User: The target is a response regulator transcription factor from Pseudomonas, and the binder is an antibody Fv. What chemical problem does this site pose?

Reply: It asks for two things at once. One part is a cluster of acidic residues with a lysine close by, so a binder needs positive charge there without crowding that lysine. Around it lie a greasy loop and a helix face lined with glutamates, which call for nonpolar packing and for hydrogen bonds. Everything said here about binding comes from computed structure models, not from laboratory measurement.

User: Here are the sequences we start from.
Target: MPIPTPLIAVVDDDDALLASIDSLLRSVGYEAQLFACAEDFLASENVDRTDCLMTDIHMMPGISGLELQNELANRGYKFPVIFMTAHAEVSVRNQAIDRGAIGFLVKPFNGQAILDCVEDALTRSNKNTGGNA
Starting binder, HC then LC: VH: EVQLVESGGGLVQPGGSLRLSCAASGYSIIKAPIHWVRQAPGKGLEWVGMILAGGSIKRFNPNFKDRFTISADTSKNTAYLQMNSLRAEDTAVYYCATRAPKKIGLAYWGQGTLVTVSS VL: DIQMTQSPSSLSASVGDRVTITCKSSQSITGPKSKRNALAWYQQKPGKAPKLLIYWANKLASGVPSRFSGSGSGTDFTLTISSLQPEDFATYYCQQLYSDSWTFGQGTKVEIK

A model of the two together, with the target as the first chain:
Amino acid sequence: MPIPTPLIAVVDDDDALLASIDSLLRSVGYEAQLFACAEDFLASENVDRTDCLMTDIHMMPGISGLELQNELANRGYKFPVIFMTAHAEVSVRNQAIDRGAIGFLVKPFNGQAILDCVEDALTRSNKNTGGNA
Amino acid sequence: EVQLVESGGGLVQPGGSLRLSCAASGYSIIKAPIHWVRQAPGKGLEWVGMILAGGSIKRFNPNFKDRFTISADTSKNTAYLQMNSLRAEDTAVYYCATRAPKKIGLAYWGQGTLVTVSS
Amino acid sequence: DIQMTQSPSSLSASVGDRVTITCKSSQSITGPKSKRNALAWYQQKPGKAPKLLIYWANKLASGVPSRFSGSGSGTDFTLTISSLQPEDFATYYCQQLYSDSWTFGQGTKVEIK
């Protein structure tokens, strides 16, 4: 049977950045779903199918990427989360990593940094599932 | 087919407490937040707060901090507004409301429940 | 918090008139990256819950007649009814959804002569 294409959800209120990440992820064989805010991701039919989430921390209007991570954890989701931010405050980074975030990308970042972070996230997720699903 | 139904309103004395319920059907409250909005007689709309079920995401109008809390029970698809230390100025119709997917703004509203605080 | 001020507080107009209601925010409610305006307009008739008319400042909600339109950005917003109908007698509210504490304008009552 064919191996399902990994689905990467990308949440950011910058449409140009969303388009760039979408093009990049598709170029290496991932499927991407784009959301302008966290609320639209949570309302979508895609949450259950998501293999990795990339999210901005500060989005206006709406809930933050950190709040999104907490809500997903409360719902029992275990897929990895990668944060994107213009500012890398040490305390925010440490909180995100302590809560299970796989990566923390400071804007501006290059495409290879994104791909490395997503690949690492997917590799860790497969090991953590213990071979289930 | 989204429907919201408020209940629990009534007459209460100053200093009393009341819990309002917002029962949702046609969608799951884990997919869109429940907002509470009130309207005092002859006055405009005032946003009270919101909860997204799971409970980790709540927002409150600062004017209501300390007296009002919002909670949800996902198994009953219901949100609650707990109001304590009620005052005469809390007399209002209380609505619950939610958004439609991909749209901002409150697309679905209940019919409201009246809370009257008087001696 | 972000204050929303509507003008006028009330108006009277005849069926067929073009009606304009303005809404001004105390600070910009345009997303700096998205360029989207976090503004909604509602219609409320006596004894009824509000009805969403406009979202993202200029998008018509489902089932809203095309005589309603919204415009503006930053701090200045406008609701226009191009040809007033008898069923448009109501109070209209703007609302900002930009900040963590949502606020409504004080309302504009539209009376039909």
How should I read the residue names?

Reply: HC and LC mark the binder's heavy and light chains, and residues without a chain label belong to the target. Numbers run sequentially along each chain, so they are not a standard antibody scheme. At the start, LC K33 forms salt bridges with target D12, D13 and D56, LC R36 pairs with D15, and HC R59 pairs with E67.

User: The first round has two mutations: I to L at position 30 of HC, in CDR-H1, and L to A at position 97 of LC, in CDR-L3. HC I30 gives a backbone hydrogen bond to target R75, and LC L97 only grazes P61. Is binding predicted to be favoured or disfavoured?

Reply: Favoured, so both mutations are carried forward. HC L30 keeps the backbone bond and now also packs against R75, while LC A97 still just grazes P61. Leucine's differently branched side chain may reach the arginine's carbon chain better, but the two changes came together and neither can be credited alone.

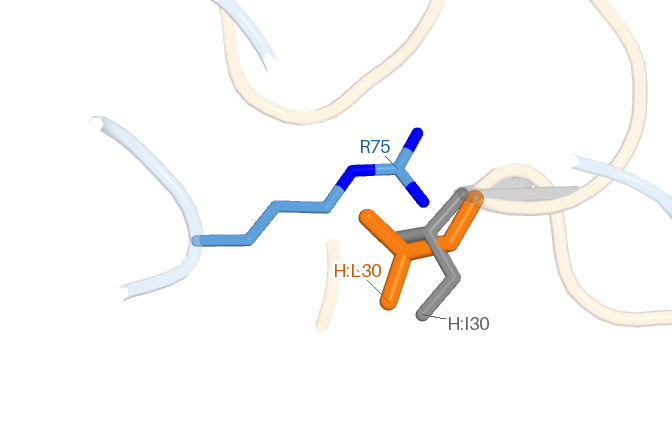
I to L at position 30 of HC, beside target R75; old side chain gray, new one orange, target residues blue. Dashes in these pictures mark polar contacts in a single prediction; the description keeps to bonds found in a majority of the models.

User: Next, W to F at position 56 of LC, in CDR-L2. The tryptophan packs against target P61. Does this variant bind more tightly than the running best, by prediction?

Reply: No, predicted binding is essentially unchanged, and the running best keeps W56. The phenylalanine has no steady contact with the target. It is a smaller aromatic, which may explain the lost packing on the proline, yet that loss costs little in the prediction.

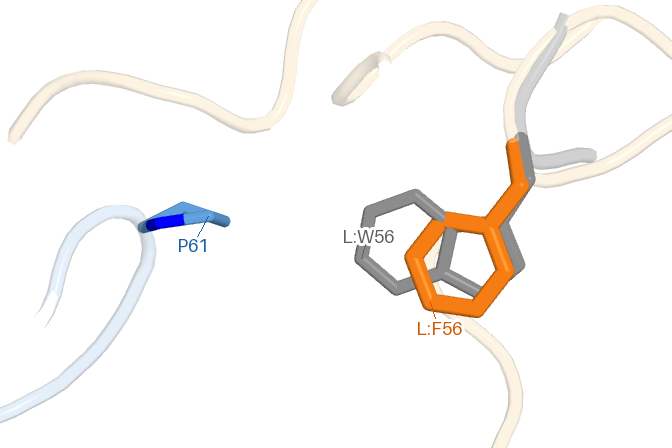
W to F at position 56 of LC, near target P61.

User: Now I to V at position 57 of HC, in CDR-H2. That isoleucine packs against target I63, E67 and E71. Is the mutation a predicted upgrade?

Reply: Yes, an upgrade, and V57 joins the running best. The valine itself touches less, packing only on E67. Around it, though, HC R59 now packs on I63, the backbone of HC G54 bonds to N74, and the side chain of HC K31 bonds to the backbone of S44. A plausible reading is that the smaller side chain lets its neighbours settle closer.

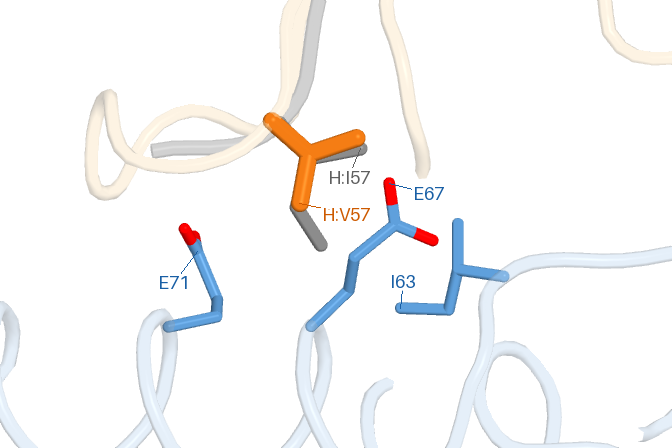
I to V at position 57 of HC, near target I63, E67 and E71.

User: The next round is Y to W at position 98 of LC, in CDR-L3, where the tyrosine packs on target M60. After it, is predicted binding going down?

Reply: No, it stays level, so Y98 remains. The tryptophan packs on both M60 and P61, as a larger aromatic can. Meanwhile LC K33 and LC S34 lose their packing on D13, and S34 also loses a backbone-to-backbone hydrogen bond there. The gain and the losses may offset each other.

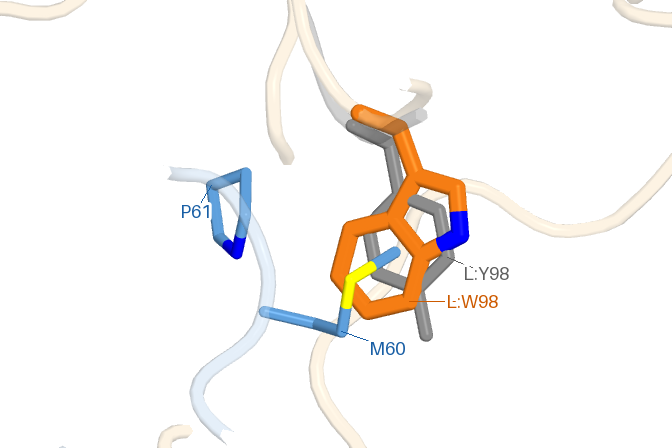
Y to W at position 98 of LC, near target M60 and P61.

User: Then two mutations: I to T at position 34 of HC, in CDR-H1, and Y to S at position 98 of LC. HC I34 has no steady contact with the target, and LC Y98 packs on M60. Would you expect a stronger or a weaker binder?

Reply: Stronger, by prediction, and both are carried forward. HC T34 still makes no steady target contact, and LC S98 only brushes M60 and P61. LC P32 now packs on M60, perhaps using room that the tyrosine's bulk had taken. The contacts don't show how much of the gain belongs to either mutation.

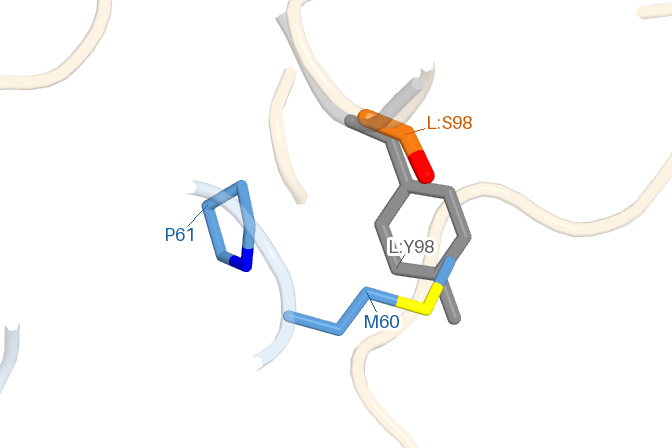
Y to S at position 98 of LC, near target M60 and P61.

User: Next come G to H at position 54 of HC, in CDR-H2, and K to R at position 33 of LC, in CDR-L1. The backbone of HC G54 bonds to target E71 and N74. LC K33 packs on D13, forms salt bridges with D13 and D56, and bonds through its side chain to the backbone of H58, with the like-charged K107 close by. Which way does predicted affinity shift?

Reply: Downward, so both are dropped. LC R33 keeps the salt bridges and the bond to H58, but not the packing on D13. HC H54 has no steady target contact, although HC S56 now packs on E71. Losing the glycine's backbone bonds is a likely contributor, since a bulkier residue may not fit the same close approach; the share due to R33 is unknown.

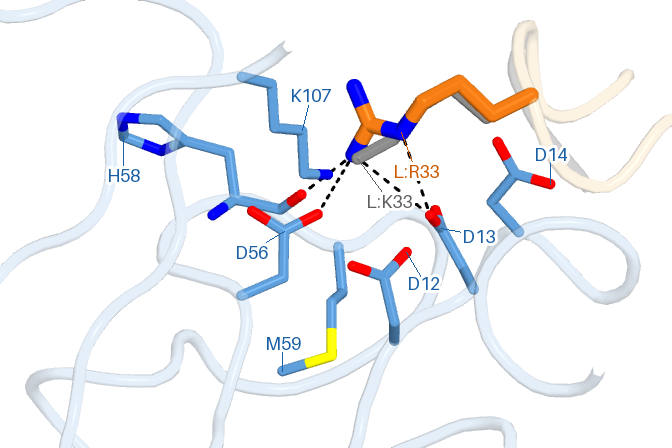
K to R at position 33 of LC, among target D13, D56, H58 and K107.

User: Now L to I at position 30 of HC, together with S to W at position 98 of LC. HC L30 has its backbone bond to target R75 and packs on it; LC S98 brushes M60 and P61. Favoured or disfavoured?

Reply: Disfavoured, in the prediction, and the running best stands. HC I30 keeps the same kinds of contact with R75. LC W98 packs on M60 and P61, but LC P32 loses M60, LC S34 loses D13, and the side chain of LC K33 loses its bond to the backbone of H58. The bulky indole may displace those neighbours, though this pair alone can't say which mutation costs more.

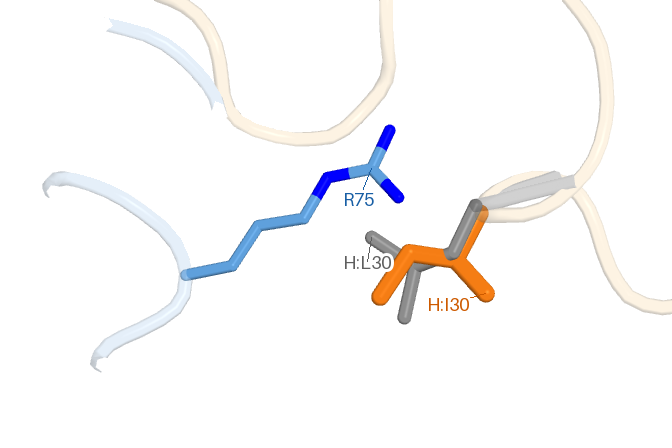
L to I at position 30 of HC, beside target R75.

User: The next round pairs G to N at position 55 of HC, in CDR-H2, with S to D at position 34 of LC, in CDR-L1. The backbone of HC G55 bonds to target E71, and LC S34 packs on D13. Does this variant bind more tightly than the running best?

Reply: No, predicted binding is far weaker, and neither mutation is kept. The model gives no trustworthy placement for the changed residues, so new contacts can't be read. One likely problem is charge: an aspartate at LC 34 would face the target's own acidic cluster. The part played by HC N55 is not separated.

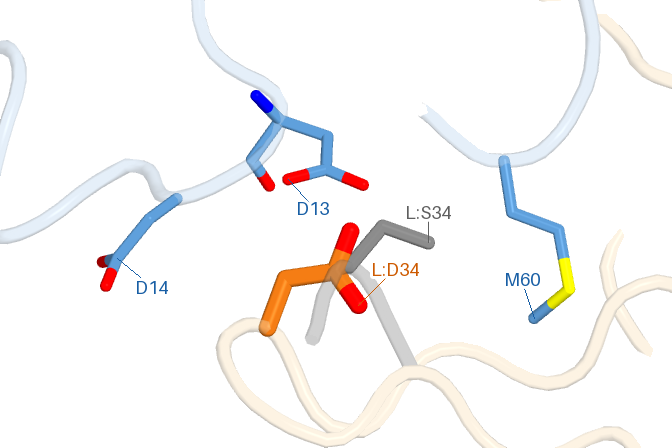
S to D at position 34 of LC, near target D13, D14 and M60.

User: Then G to Q at position 54 and V to R at position 57, both in HC. The G54 backbone bonds to target E71 and N74, and V57 packs on E67. Is the pair a predicted upgrade?

Reply: No, a severe downgrade, and the running best is unchanged. Neither new residue has a reliable modelled position. An arginine near glutamates sounds attractive, so charge alone doesn't explain the result; two much larger side chains on a closely packed loop may simply not fit.

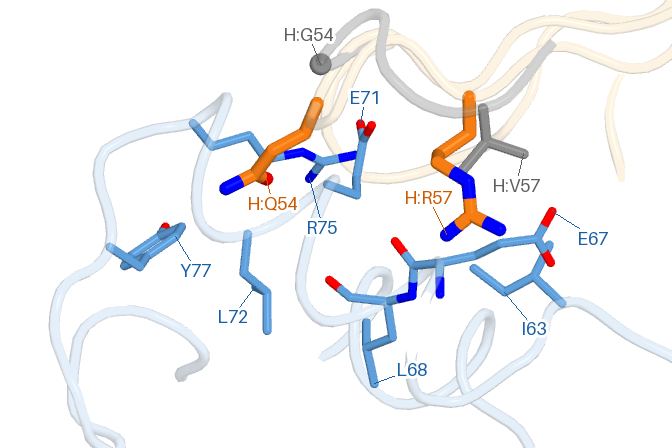
V to R at position 57 and G to Q at position 54 of HC, laid onto the earlier design's pose near target E67, E71 and R75.

User: What about G to F at position 55 with R to I at position 59, again in HC? The G55 backbone bonds to target E71, while R59 packs on I63 and forms a salt bridge with E67. Is predicted binding going down?

Reply: Yes, a long way down, and both are set aside. The binding pose can't be modelled with confidence. Isoleucine has no charge to pair with E67, and phenylalanine adds great bulk where there was no side chain. Either could hurt, and the round doesn't divide the blame.

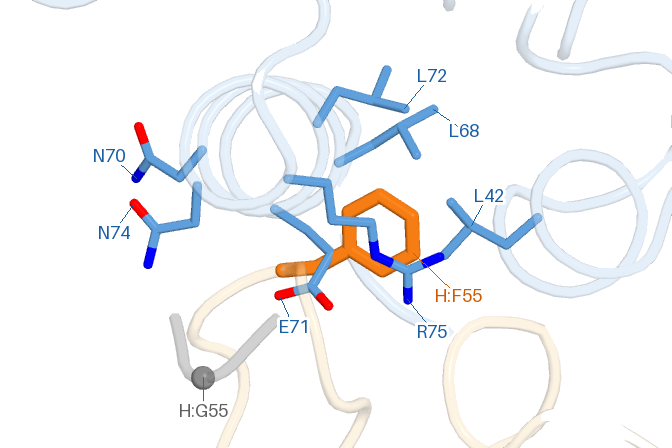
G to F at position 55 of HC, laid onto the earlier design's pose near target N70, E71 and N74.

User: Next, L to R at position 30 and L to S at position 52 of HC. L30 packs on target R75 and bonds to it through its backbone; L52, in CDR-H2, packs on E71. Stronger or weaker?

Reply: Neither; the prediction is comparable to before, and both leucines stay in the running best. R30 keeps the backbone bond but puts like charge beside R75, and S52 has no steady target contact. The backbone of HC G54 loses its bonds to E71 and N74, and HC K31 loses the backbone of S44. In return, HC A53 packs on L42 and bonds through its backbone to R75, while HC S56 packs on E71. These shifts may balance out.

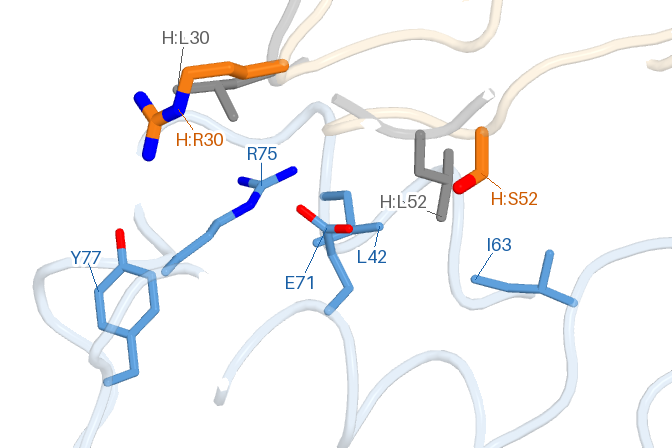
L to R at position 30 and L to S at position 52 of HC, near target L42, E71 and R75.

User: Now R to E at position 36 of LC, in CDR-L1, with S to P at position 98 of LC. R36 forms a salt bridge with target D15, and S98 brushes M60 and P61. In which direction should affinity move?

Reply: Sharply downward, by prediction, so neither is adopted. No dependable pose emerges. The glutamate swaps attraction to D15 for repulsion, which is a probable cause, but the proline's effect is not isolated.

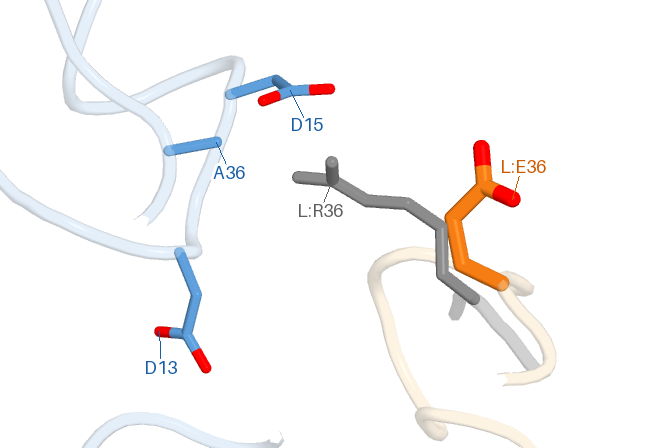
R to E at position 36 of LC, laid onto the earlier design's pose near target D13, D15 and A36.

User: S to W at position 98 of LC now comes alone. The serine only brushes target M60 and P61. Does this favour binding?

Reply: Neither way, it seems: predicted binding is about level, and S98 stays. W98 packs on M60 and P61, and HC L52 packs on I63. Against that, LC P32 loses M60, LC K33 loses its bond to the H58 backbone, and LC R36 loses its salt bridge with D15. It also sheds light on the earlier pairing with L to I at HC 30: since W98 alone is roughly neutral, that drop points towards the isoleucine, or the combination.

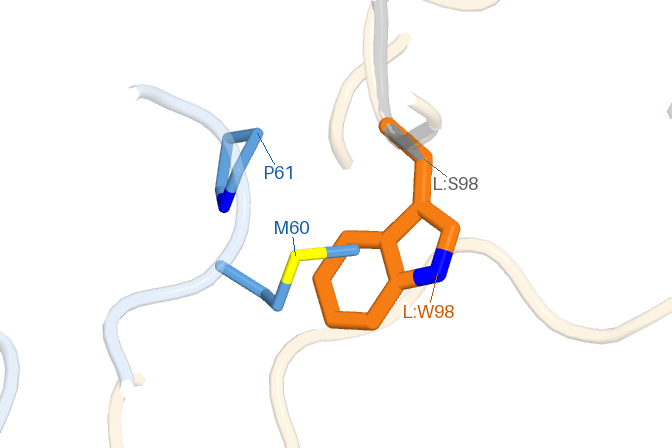
S to W at position 98 of LC, near target M60 and P61.

User: Next, P to N at position 33 of HC, in CDR-H1. The proline makes only slight contact with target E39. Does the variant bind more tightly than the running best?

Reply: No, predicted binding is weaker, and P33 is retained. N33 touches E39 just as lightly. Nearby, HC R99 no longer packs on E39, although HC S56 gains packing on E71. The lost arginine packing may matter, but the contacts don't fully explain the drop.

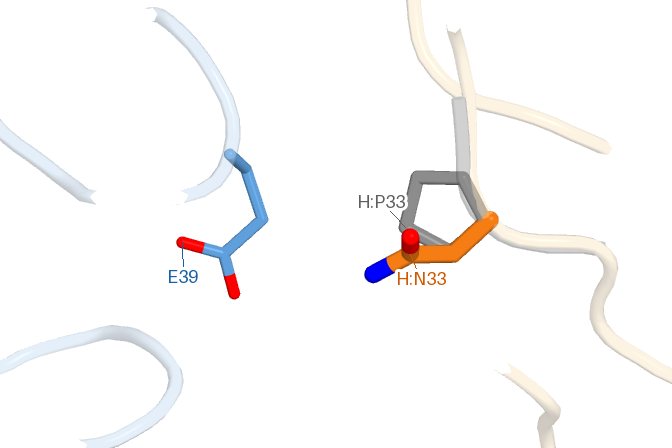
P to N at position 33 of HC, near target E39.

User: Then I to V at position 104 of HC, in CDR-H3, with G to Y at position 31 of LC, in CDR-L1. HC I104 packs on target P61, and LC G31 barely reaches M60. Is this an upgrade?

Reply: No, a large predicted downgrade, and the running best stands. LC Y31 packs on M60 and P61, and HC R59 gains a side-chain bond to the backbone of G62. But the shorter HC V104 loses P61, LC P32 loses M60, LC S34 loses D13, and LC K33 loses the H58 backbone. The tyrosine's bulk may push the light-chain loop away, though the two mutations can't be separated.

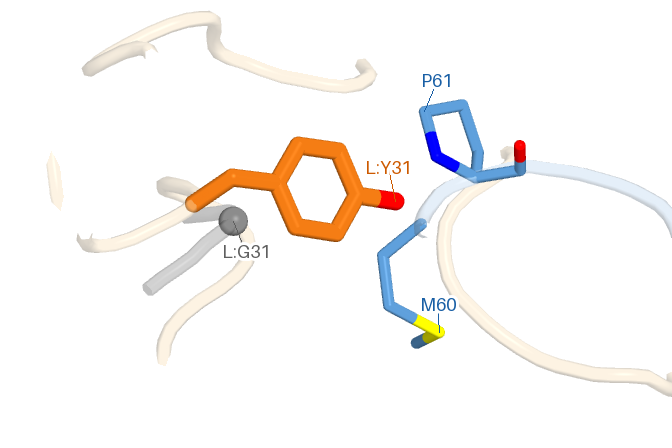
G to Y at position 31 of LC, near target M60 and P61.

User: And S to Y at position 56 with V to R at position 57, both in HC? S56 packs on target N70 and hydrogen-bonds to E71 through both its side chain and its backbone; V57 packs on E67. Does predicted binding go down?

Reply: Yes, dramatically, and neither is kept. The model can't place the new residues reliably. Tyrosine is much larger than the serine that fits snugly against E71, so crowding is a reasonable suspicion. R57 is also present in the other failed pairing at this position, but neither round tests it alone.

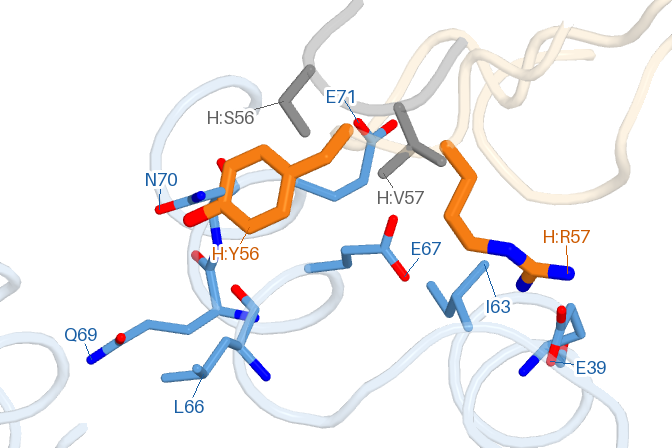
S to Y at position 56 and V to R at position 57 of HC, laid onto the earlier design's pose near target E67, N70 and E71.

User: Which design is the overall best, then?

Reply: The one with L30, T34 and V57 in HC, and A97 and S98 in LC. It is predicted to bind far better than the starting design, and its modelled interface is confident.
Final binder, HC then LC: VH: EVQLVESGGGLVQPGGSLRLSCAASGYSILKAPTHWVRQAPGKGLEWVGMILAGGSVKRFNPNFKDRFTISADTSKNTAYLQMNSLRAEDTAVYYCATRAPKKIGLAYWGQGTLVTVSS VL: DIQMTQSPSSLSASVGDRVTITCKSSQSITGPKSKRNALAWYQQKPGKAPKLLIYWANKLASGVPSRFSGSGSGTDFTLTISSLQPEDFATYYCQQASSDSWTFGQGTKVEIK

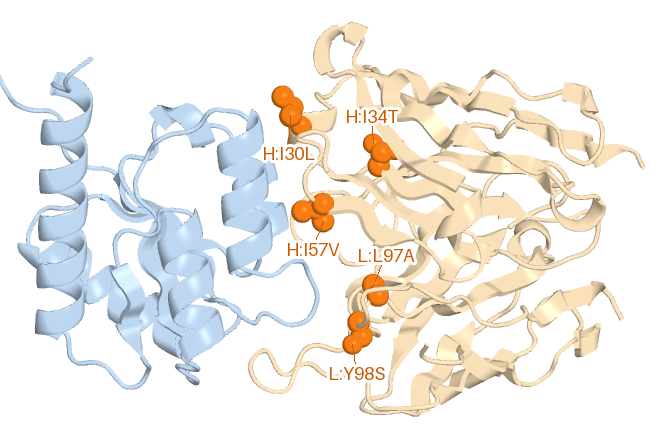
The whole final complex, target pale blue and binder pale orange, with side chains that differ from the start as orange spheres.

User: So what does this target want from a binder?

Reply: The predictions favor positive charge against the acidic cluster: LC K33 for D13 and D56, and LC R36 for D15. An acid at LC 34 or 36 is best avoided, though each was tried only alongside another mutation. HC R59 and R99 answer E67 and D40 in the same way.

Along the glutamate-bearing helix, they favor a compact CDR-H2: glycines at HC 54 and 55, whose backbones bond to the target, a small polar serine at 56, and a small nonpolar valine at 57. Every larger replacement tried at these four positions came with a predicted loss, apart from the original isoleucine at 57, which was simply less good than valine. All of those losses came in pairs of mutations, so the warning is strong for the loop and weaker for any single residue.

At HC 30, leucine looks preferable to isoleucine, while arginine, tested with a second change, came out level. HC P33 is worth keeping.

The greasy patch at M60 and P61 suits modest nonpolar contacts from LC P32, A38 and W56 and from HC I104. More aromatic surface there isn't automatically better: tryptophan at LC 98 gains packing but no predicted affinity, and phenylalanine serves about as well as tryptophan at LC 56. The broad lesson is to match charge, keep the helix-facing loop small, and judge a new contact by what its neighbours lose.